# Two Helices Against a Transglycosylase SLT Domain: Reading a Binder's Interface

Target, the transglycosylase SLT domain-containing protein from unclassified Sulfurimonas: MYYGLISQNDIYKAVDRVVECLGGGAAAKMLLLETSAAETDMGDAHDLTWNTGIGLMQFDKIGFDDVKIRTSQAKKQKVKECFGVDIDKVIHTDLRWSPLLSVIFARLKYLLVPNAIPNTIGGRAEYWKRWYNSSLGKGTPEHYLAMAQKNNLIA

Starting binder, an 81-residue minibinder: MSKEKKEYKKALDDAIWELLLKVWKLNDILKVLKKLSEEIKKSGNEKAVKEIEEKKKEVKEEIKELSEMIKELNDLEDKIQ

The two are predicted to dock like this:
């Protein structure tokens, strides 16, 4: 396991707690688990999508900075209340060895998207491709689906 | 699942979470100690570097012990239905 993970179960626990804090329900939980599968094989692989991202959720510097700039003070305060994390003090490389920070930033990145998270995995595959992996990533919705299947995330 | 089993499973989940938070905090401490050791080496204070490296070893051992405990608690949680 890479990225400070002991097991895949760490991802489930972090996702549950982050969605409890920041909302989004079951759709957000599935999207975050599926994103971790697509980006790093849920922490078993270093770089599946040929990007220069850091950590479990493969944040590049541009995406990291965008989250810090565009996330509202209300959401930053909520993160501080739930986890004791000051988003403004986090640096990009902190995501390398903290699954919790990686999942927090991924949830915040998706919260910047105005479109609702789809309720089907096919819809979420297109959503991930468009809003997460989009312009510079080489991943495909088919890759997203294959990695979710590999990791037993299709229910 | 009975109400009592749900309560026990929740308590295990909370305990595992608290242990995970501690492991991840200790990872942050190791990063700080690595940077501190590198900076002090530049000044040539070899005694201070040695003390920091011993502390790093202690923190790594604590992470290992906590990781094994987390694995055992995950196994226990999986057995509760």
């Amino acid at each position: 396991m890479y990225y400070g993970l002991i097991s895949q179960n760490d991802i489930y626990k972090a996702v549950d707690r982050v969605v409890e804090c920041l909302g989004g329900g079951a759709a957000a939980k599935m999207l975050l688990l599926e994103t971790s599968a697509a980006e790093t094989d849920m922490g078993d692989a270093h770089d599946l999508t040929w990007n220069t991202g850091i950590g479990l959720m493969q944040f590049d510097k541009i995406g990291f900075d965008d989250v810090k700039i565009r996330t509202s003070q209300a959401k930053k305060q909520k993160v501080k209340e739930c986890f004791g994390v000051d988003i403004d003090k986090v640096i990009h490389t902190d995501l390398r060895w903290s699954p919790l920070l990686s999942v927090i930033f991924a949830r915040l990145k998706y919260l910047l998207v105005p479109n609702a998270i789809p309720n089907t995995i096919g819809g979420r595959a297109e959503y991930w491709k468009r809003w997460y992996n989009s312009s510079l990533g080489k991943g495909t919705p088919e890759h997203y689906l294959a990695m979710a299947q590999k990791n037993n995330l299709i229910a | 699942m009975s109400k009592e089993k749900k309560e026990y499973k929740k308590a295990l989940d909370d305990a595992i979470w608290e242990l995970l938070l501690k492991v991840w905090k200790l990872n942050d401490i190791l990063k700080v100690l690595k940077k501190l050791s590198e900076e002090i080496k530049k000044s040539g204070n070899e005694k201070a570097v040695k003390e920091i490296e011993e502390k790093k070893k202690e923190v790594k051992e604590e992470i290992k012990e906590l990781s094994e405990m987390i694995k055992e608690l995950n196994d226990l949680e999986d057995k509760i239905q």

## The site and the starting contacts

SLT domains are best known from enzymes that cut the peptidoglycan of bacterial cell walls. Every structure and binding effect below was computed, not measured; the effects are plausible, but they remain predictions.

The binder met the target with two helices. On helix 1, Asp13 and Asp14 formed salt bridges with the target's basic residues, Asp13 with both Lys13 and Arg17 and Asp14 with Arg17. Trp17 lay among the target's Lys13, Ala14, Arg17, Phe83 and Leu100, while Leu20 rested on Asp10 and Lys13. Further along, Trp24 reached Pro99 and Leu100, and Lys31 paired with the target's Asp94. On helix 2, Ser67, Ile70 and Lys71 touched the target's Ile6, Asn74 hydrogen-bonded to Asn9, and Glu77 formed a salt bridge with Lys13.

Each variant was compared with the incumbent, the best design so far.

## Along both binder helices

The first variant carried leucine in place of Glu65, and it was predicted to bind about as well as the incumbent, which stayed in place. Position 65 is on helix 2, and neither glutamate nor leucine made a steady contact with the target. That probably explains why swapping a charged side chain for a greasy one mattered so little.

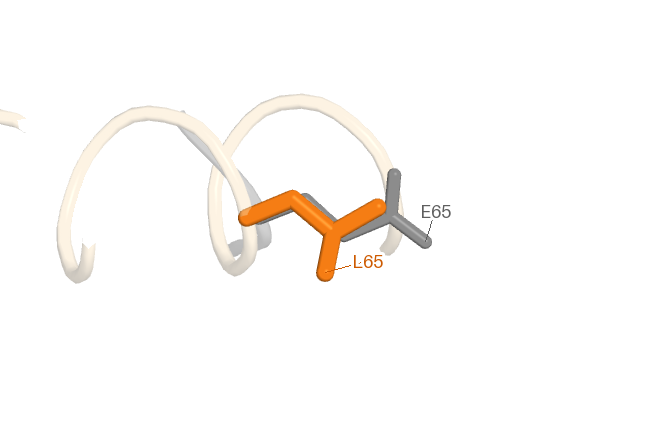
Close-up of leucine in place of Glu65, with the old side chain in gray and the new one in orange; no target residue, which would be blue, is close enough to be drawn. In every panel, a dashed line is a polar contact in that particular model; the text counts only contacts that most of the models share.

The next variant combined threonine in place of Asp14 with arginine in place of Ser67. It was expected to be a much weaker binder, and the incumbent stayed. Asp14 had paired with the target's Arg17, and Ser67 had touched Ile6. The model gave no trustworthy placement for the new side chains. Threonine has no charge to offer Arg17, which may have contributed, but the two mutations cannot be separated.

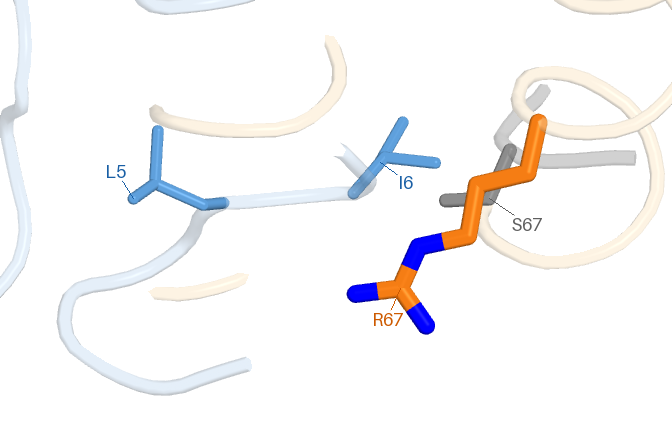
Close-up of arginine in place of Ser67, near the target's Leu5 and Ile6.

Valine in place of Leu20, tested alone, was predicted to diminish binding greatly, so the incumbent was kept. Leu20, on helix 1, had lain against the target's Asp10 and Lys13. Valine is also greasy but shorter, and the likeliest reading is that it filled this spot less well. Its own contacts could not be modelled with confidence.

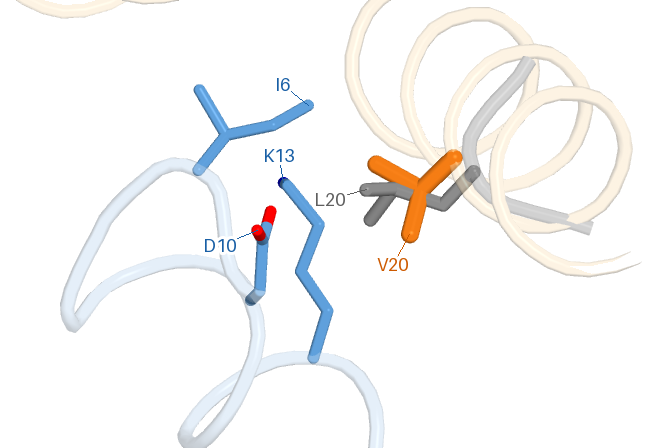
Close-up of valine in place of Leu20, with the target's Ile6, Asp10 and Lys13.

## Around the target's Lys13

Another variant paired phenylalanine in place of Trp17 with tyrosine in place of Asn74. It was predicted to boost binding by a wide margin and became the incumbent. Phe17 kept the contacts with the target's Lys13, Arg17 and Leu100 but gave up those with Ala14 and Phe83. On helix 2, Asn74's hydrogen bond to Asn9 gave way to broader contact: Tyr74 lay against Ser7, Asn9 and Lys13 and hydrogen-bonded to Asp10, both side chain and backbone. A tyrosine offers both a ring and a hydroxyl, which may suit this mixed surface, though the gain belongs to the pair.

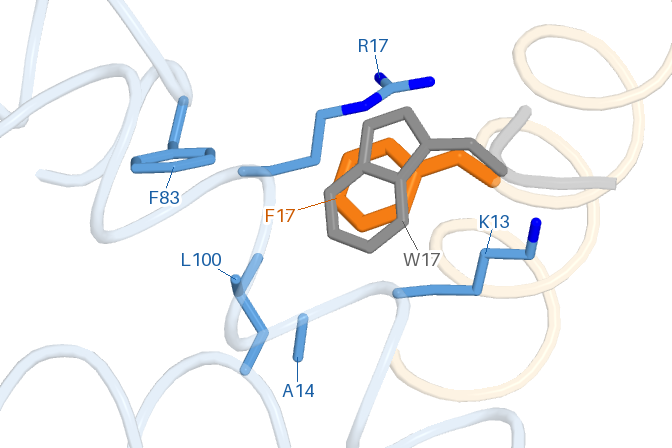
Close-up of phenylalanine in place of Trp17, with the target's Lys13, Ala14, Arg17, Phe83 and Leu100.

With valine in place of Leu20 and lysine in place of Leu21, the variant was expected to be a far weaker binder than the new incumbent, which was retained. Leu20 still rested on the target's Asp10 and Lys13, while Leu21 only grazed Leu100. No reliable pose emerged for either replacement. Valine's shorter side chain is again a plausible cause, and a charged lysine would be a poor match for Leu100, but their shares are unknown.

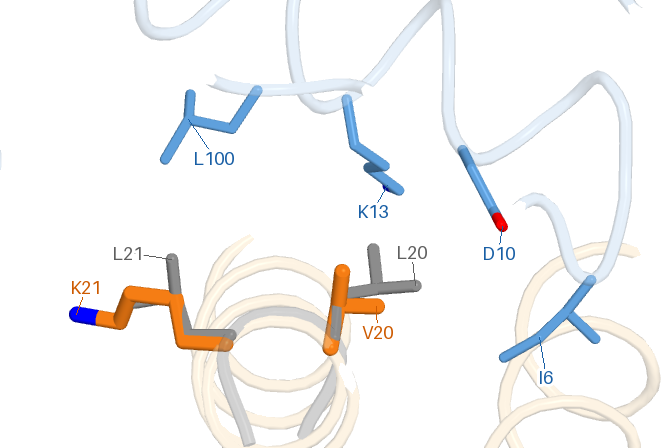
Close-up of valine in place of Leu20 and lysine in place of Leu21, laid onto the earlier design's pose, with the target's Ile6, Asp10, Lys13 and Leu100.

## Position 74 beside Asp10

One variant brought together methionine in place of Lys31, proline in place of Lys71 and phenylalanine in place of Tyr74. Binding was predicted to fall sharply, and the incumbent stood. Lys31 had paired with the target's Asp94 and hydrogen-bonded to Thr93; Met31 touched Trp97 instead. Pro71 still met Ile6. Phe74 kept Asn9 and Lys13 but lost Ser7 and both hydrogen bonds to Asp10. Phenylalanine lacks tyrosine's hydroxyl, which may be part of the answer, with all three changes entangled.

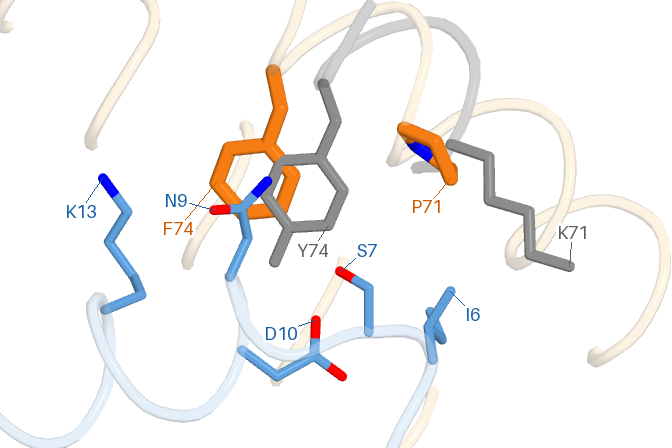
Close-up of phenylalanine in place of Tyr74 and proline in place of Lys71, with the target's Ile6, Ser7, Asn9, Asp10 and Lys13.

Arginine in place of Ile16, arginine in place of Leu21 and proline in place of Tyr74 made up the following variant. It was expected to be a much weaker binder and did not displace the incumbent. Ile16 and Leu21 had made only light contact, with the target's Lys13 and Leu100 respectively, whereas Tyr74 was heavily engaged. The new arrangement could not be placed reliably. Proline has neither an aromatic ring nor a hydroxyl to replace what Tyr74 supplied, a probable but unisolated cost.

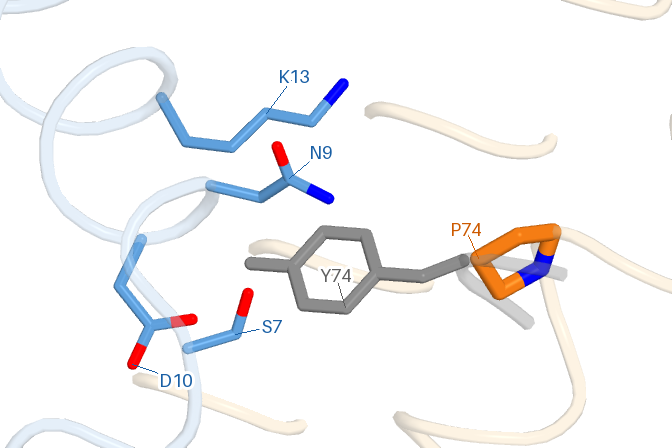
Close-up of proline in place of Tyr74, laid onto the earlier design's pose, with the target's Ser7, Asn9, Asp10 and Lys13.

Phenylalanine in place of Trp24 was then joined with glutamate in place of Tyr74, a variant predicted to diminish binding severely; the incumbent remained. Trp24 had touched the target's Pro99 and Leu100 and hydrogen-bonded to the backbone of Gly4. The contacts of the replacements were too uncertain to read. At position 74, glutamate would bring a negative charge close to the target's Asp10, a likely source of repulsion, although the change at 24 came with it.

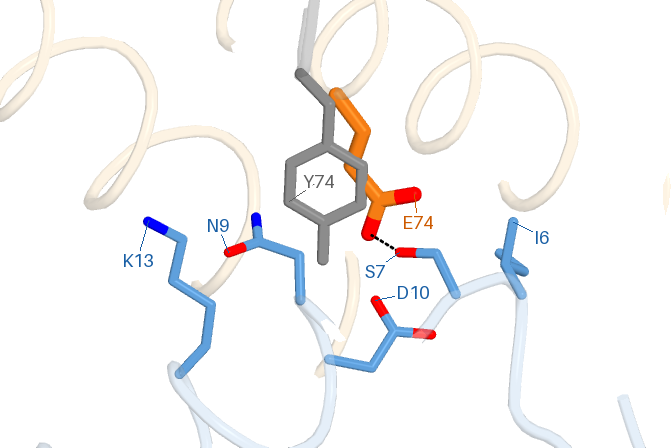
Close-up of glutamate in place of Tyr74, with the target's Ile6, Ser7, Asn9, Asp10 and Lys13.

Glutamate in place of Asp14, histidine in place of Trp24 and asparagine in place of Tyr74 formed a triple variant, and it too was expected to bind much more weakly than the incumbent, which was kept. Glutamate preserved the charge that Asp14 had offered the target's Arg17. Asparagine returned position 74 to its starting residue, which is polar but has no ring to spread over Ser7, Asn9 and Lys13. That loss may have counted, yet the model settled on no dependable pose, and the three effects are mixed.

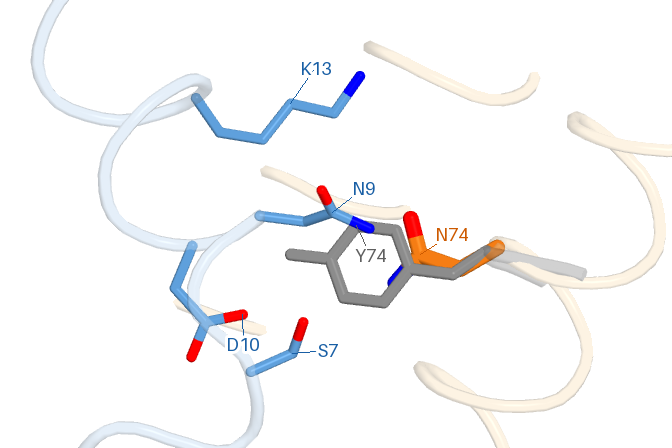
Close-up of asparagine in place of Tyr74, laid onto the earlier design's pose, with the target's Ser7, Asn9, Asp10 and Lys13.

## Aromatic positions facing Lys13

The next variant had glutamine in place of Phe17, asparagine in place of Trp24 and tyrosine in place of Lys31. It was predicted to weaken binding greatly, leaving the incumbent unchanged. Phe17 had rested on the target's Lys13, Arg17 and Leu100, and Trp24 on Pro99 and Leu100. Both gave way to polar side chains, a doubtful match for Leu100. Since the new contacts could not be resolved and Lys31 had changed as well, this is only a partial explanation.

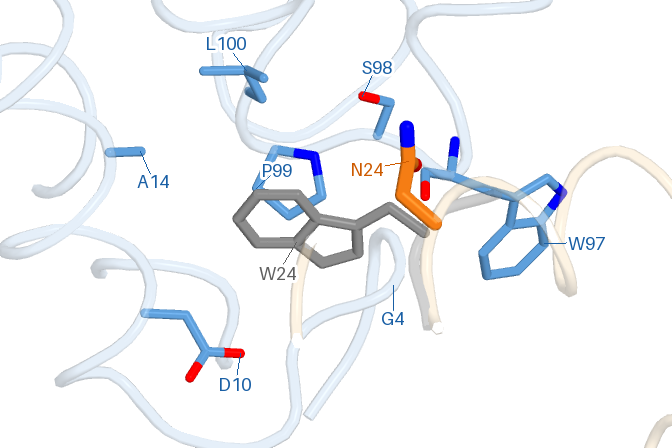
Close-up of asparagine in place of Trp24, laid onto the earlier design's pose, with the target's Gly4, Asp10, Ala14, Trp97, Ser98, Pro99 and Leu100.

Alanine in place of Tyr74 and tyrosine in place of Glu77 came next, and this variant was expected to be a far weaker binder; the incumbent held. Tyr74 had supplied the contacts around the target's Asp10, and Glu77 the salt bridge with Lys13. Alanine is too small to stand in for the first, and tyrosine carries no negative charge for the second. Either loss could matter, and no confident model was available to weigh them.

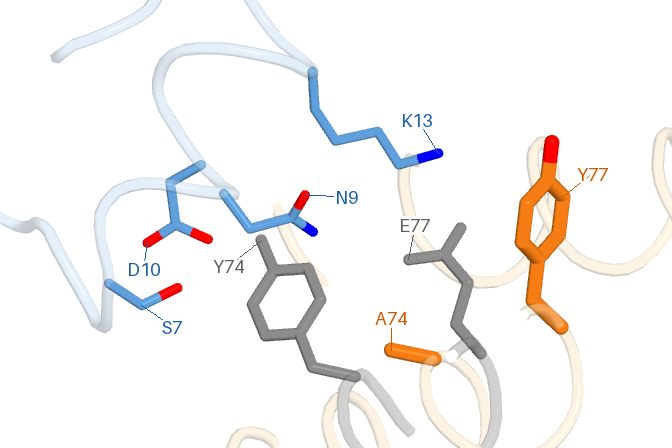
Close-up of alanine in place of Tyr74 and tyrosine in place of Glu77, with the target's Ser7, Asn9, Asp10 and Lys13.

A double variant put asparagine in place of Phe17 and arginine in place of Lys31. Its binding was predicted to drop steeply, and the incumbent stayed. Arginine kept the positive charge that Lys31 had directed at the target's Asp94. Asparagine, however, is small and polar where Phe17 had covered Lys13, Arg17 and Leu100, so the loss of the ring is the more natural suspect. With the new pose unresolved, it is no more than that.

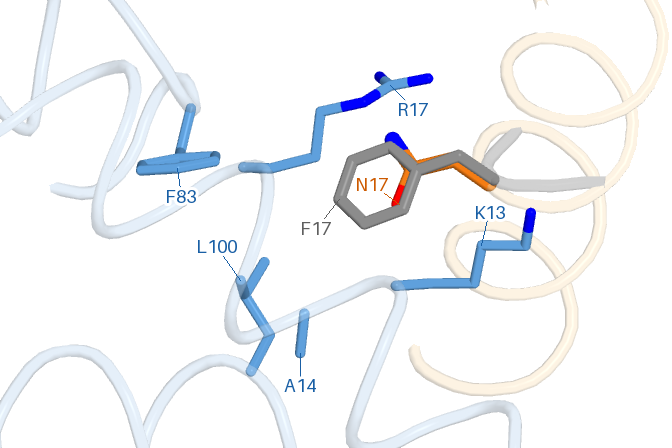
Close-up of asparagine in place of Phe17, laid onto the earlier design's pose, with the target's Lys13, Ala14, Arg17, Phe83 and Leu100.

## Charged Lys13 and Arg17, greasy Ile6

Leucine in place of Glu77 was a single mutation, and it was expected to give a much weaker binder, so the incumbent was retained. Near the end of helix 2, Glu77 had formed a salt bridge with the target's Lys13; Leu77 made only marginal contact there. The binder's Asp13 moved into contact with Lys13, while Tyr74 lost Ser7. The missing negative charge is the simplest explanation.

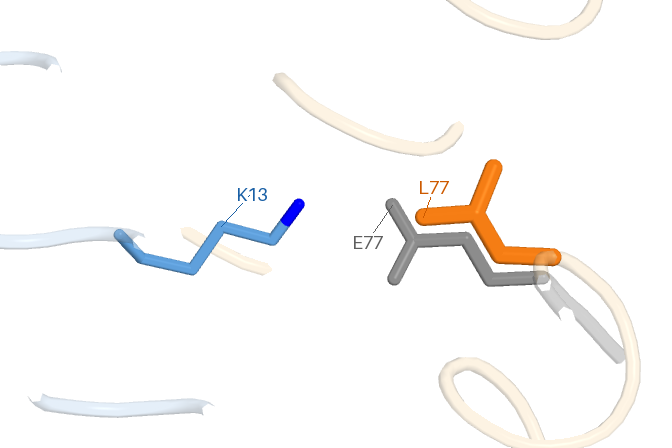
Close-up of leucine in place of Glu77, with the target's Lys13.

Tyrosine in place of Phe17, threonine in place of Ile70 and arginine in place of Lys71 were combined in one variant, predicted to diminish binding by a large margin. The incumbent was not replaced. Phe17 had lain against the target's Lys13, Arg17 and Leu100; Ile70 and Lys71 had both touched Ile6. Threonine is smaller and more polar than isoleucine, which may have suited Ile6 less well, but no firm pose was found and nothing isolates that change.

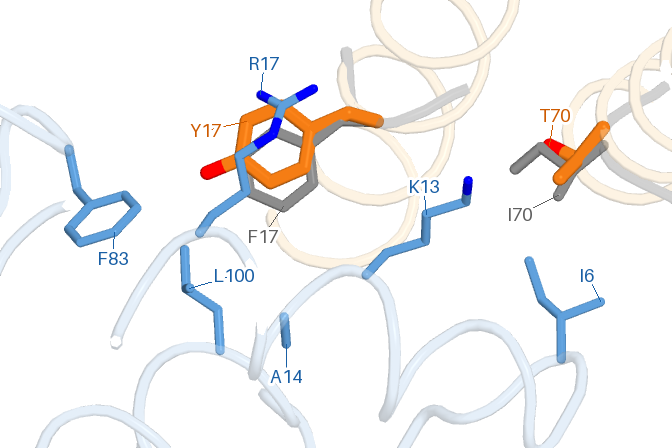
Close-up of tyrosine in place of Phe17 and threonine in place of Ile70, laid onto the earlier design's pose, with the target's Ile6, Lys13, Ala14, Arg17, Phe83 and Leu100.

Arginine in place of Val32 and alanine in place of Ser67 made a variant that was expected to be a stronger binder, and it became the incumbent. Neither Val32 nor Arg32 made a steady contact with the target here. Ala67 still touched Ile6, as Ser67 had, and Trp24 lost its hydrogen bond to the backbone of Gly4. Alanine is less polar than serine, perhaps a better neighbor for Ile6, but the contacts do not really account for the gain.

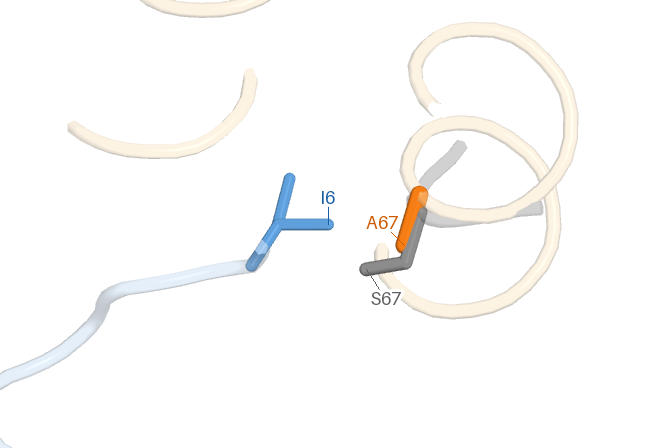
Close-up of alanine in place of Ser67, with the target's Ile6.

Lysine in place of Asp14 and aspartate in place of Ala67 followed, and the pair was predicted to cut binding heavily; the incumbent stayed. Lysine reversed the charge facing the target's Arg17, turning an attraction into a probable repulsion. Aspartate set a charge beside greasy Ile6. Both look unfavorable, though the model could not place them confidently or show which mattered more.

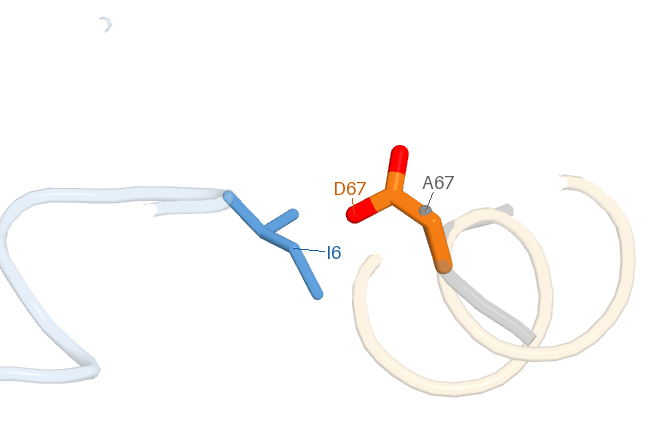
Close-up of aspartate in place of Ala67, laid onto the earlier design's pose, with the target's Ile6.

## The stretch from Asp94 to Leu101

A triple variant introduced serine in place of Asn27, isoleucine in place of Asp28 and alanine in place of Lys31. It was expected to bind more strongly and took over as the incumbent. Asn27's hydrogen bond to the backbone of the target's Trp97 was lost, as was Lys31's salt bridge with Asp94. In exchange, Ile28 touched Asp94 and Ser98, and Ala31 met Trp97. Asp28 had stood near Asp94, negative against negative, so removing that clash of charge may have helped. The three changes share the credit.

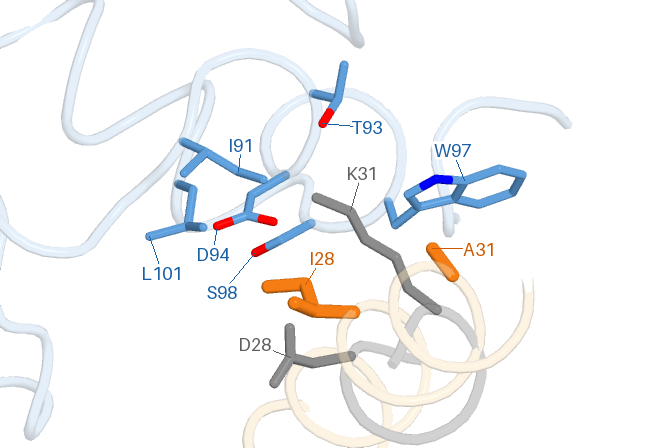
Close-up of isoleucine in place of Asp28 and alanine in place of Lys31, with the target's Ile91, Thr93, Asp94, Trp97, Ser98 and Leu101.

Aspartate in place of Ser27 and histidine in place of Tyr74 produced a variant predicted to bind far more weakly, and the incumbent was kept. Asp27 gained contact with the target's Trp97. His74 held on to Asn9 and Lys13 but lost Ser7 and both hydrogen bonds to Asp10, and Arg32 lost its contact with Ile91. The missing Asp10 bonds are a reasonable suspect, with position 27 still confounding the result.

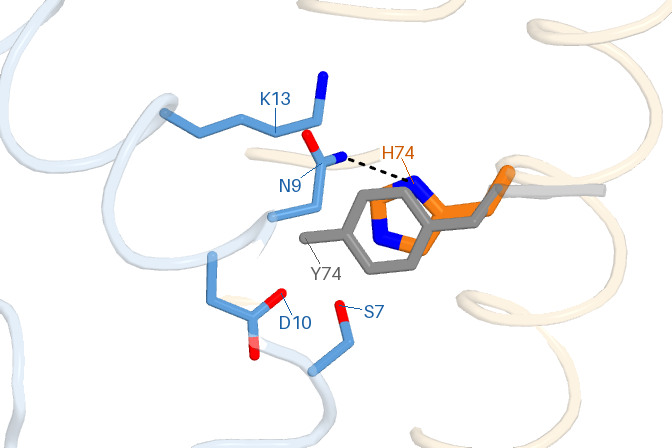
Close-up of histidine in place of Tyr74, with the target's Ser7, Asn9, Asp10 and Lys13.

Methionine in place of Trp24, a single mutation, was predicted to boost binding, and the variant became the incumbent. Trp24 had touched the target's Asp10, Ser98, Pro99 and Leu100 and hydrogen-bonded to the backbone of Gly4. Met24 kept Leu100 and added Val85 and Leu101. Nearby, Leu21 reached Phe83 and Lys25 hydrogen-bonded to the backbone of Gly84, while Phe17 lost Lys13 and Leu20 lost Asp10. A greasy, unbranched methionine plausibly suited this largely greasy patch.

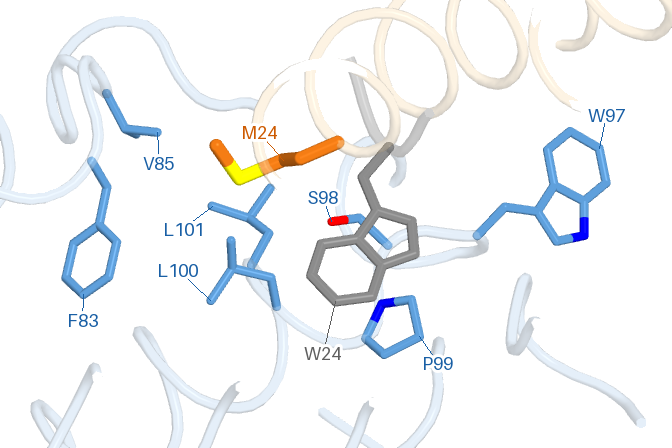
Close-up of methionine in place of Trp24, with the target's Phe83, Val85, Trp97, Ser98, Pro99, Leu100 and Leu101.

That last variant was the best design overall, and it was expected to be a much stronger binder than the starting one.

Best design: MSKEKKEYKKALDDAIFELLLKVMKLSIILARLKKLSEEIKKSGNEKAVKEIEEKKKEVKEEIKELAEMIKELYDLEDKIQ

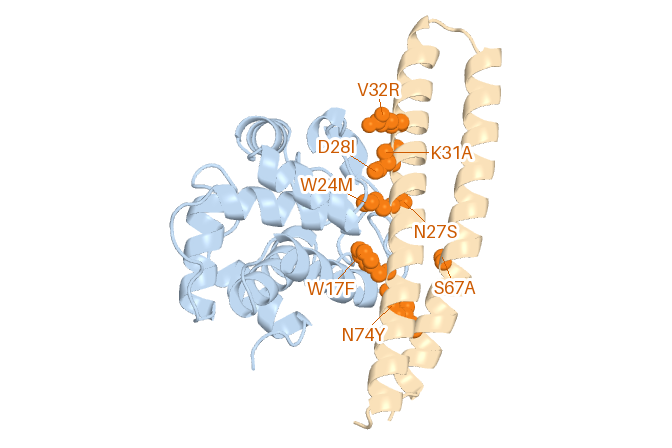
The whole complex, with the target in pale blue, the binder in pale orange and the side chains that differ from the start shown as orange spheres.

## What this target wants from a binder

The predictions favored negative charge opposite the target's Lys13 and Arg17. Glu77 has the clearest support, because leucine alone there was costly. Asp14 also appears worth keeping, but its replacements were always tested with other mutations. Leu20 needs its full greasy length: valine failed alone and again in company.

Tyrosine was favored at position 74, beside Asp10. Phenylalanine, proline, glutamate, asparagine, alanine and histidine all appeared in much weaker variants, though never alone. Phenylalanine was favored at 17, where glutamine, asparagine and tyrosine fared badly, again with companions.

Near Ile6, a small, uncharged residue at 67 looked best, with arginine and aspartate best avoided there; Ile70 is a sensible greasy partner to keep. Toward Leu100, methionine at 24 earned its place alone, whereas phenylalanine, histidine and asparagine were seen only in weaker combinations. Beside Asp94 and Trp97, the favored set was Ser27, Ile28 and Ala31, judged together, and a negative charge at 28 seems unwise. In the best model, Arg32 also paired with Asp94. Position 65, away from the target, tolerated change and offered little to gain.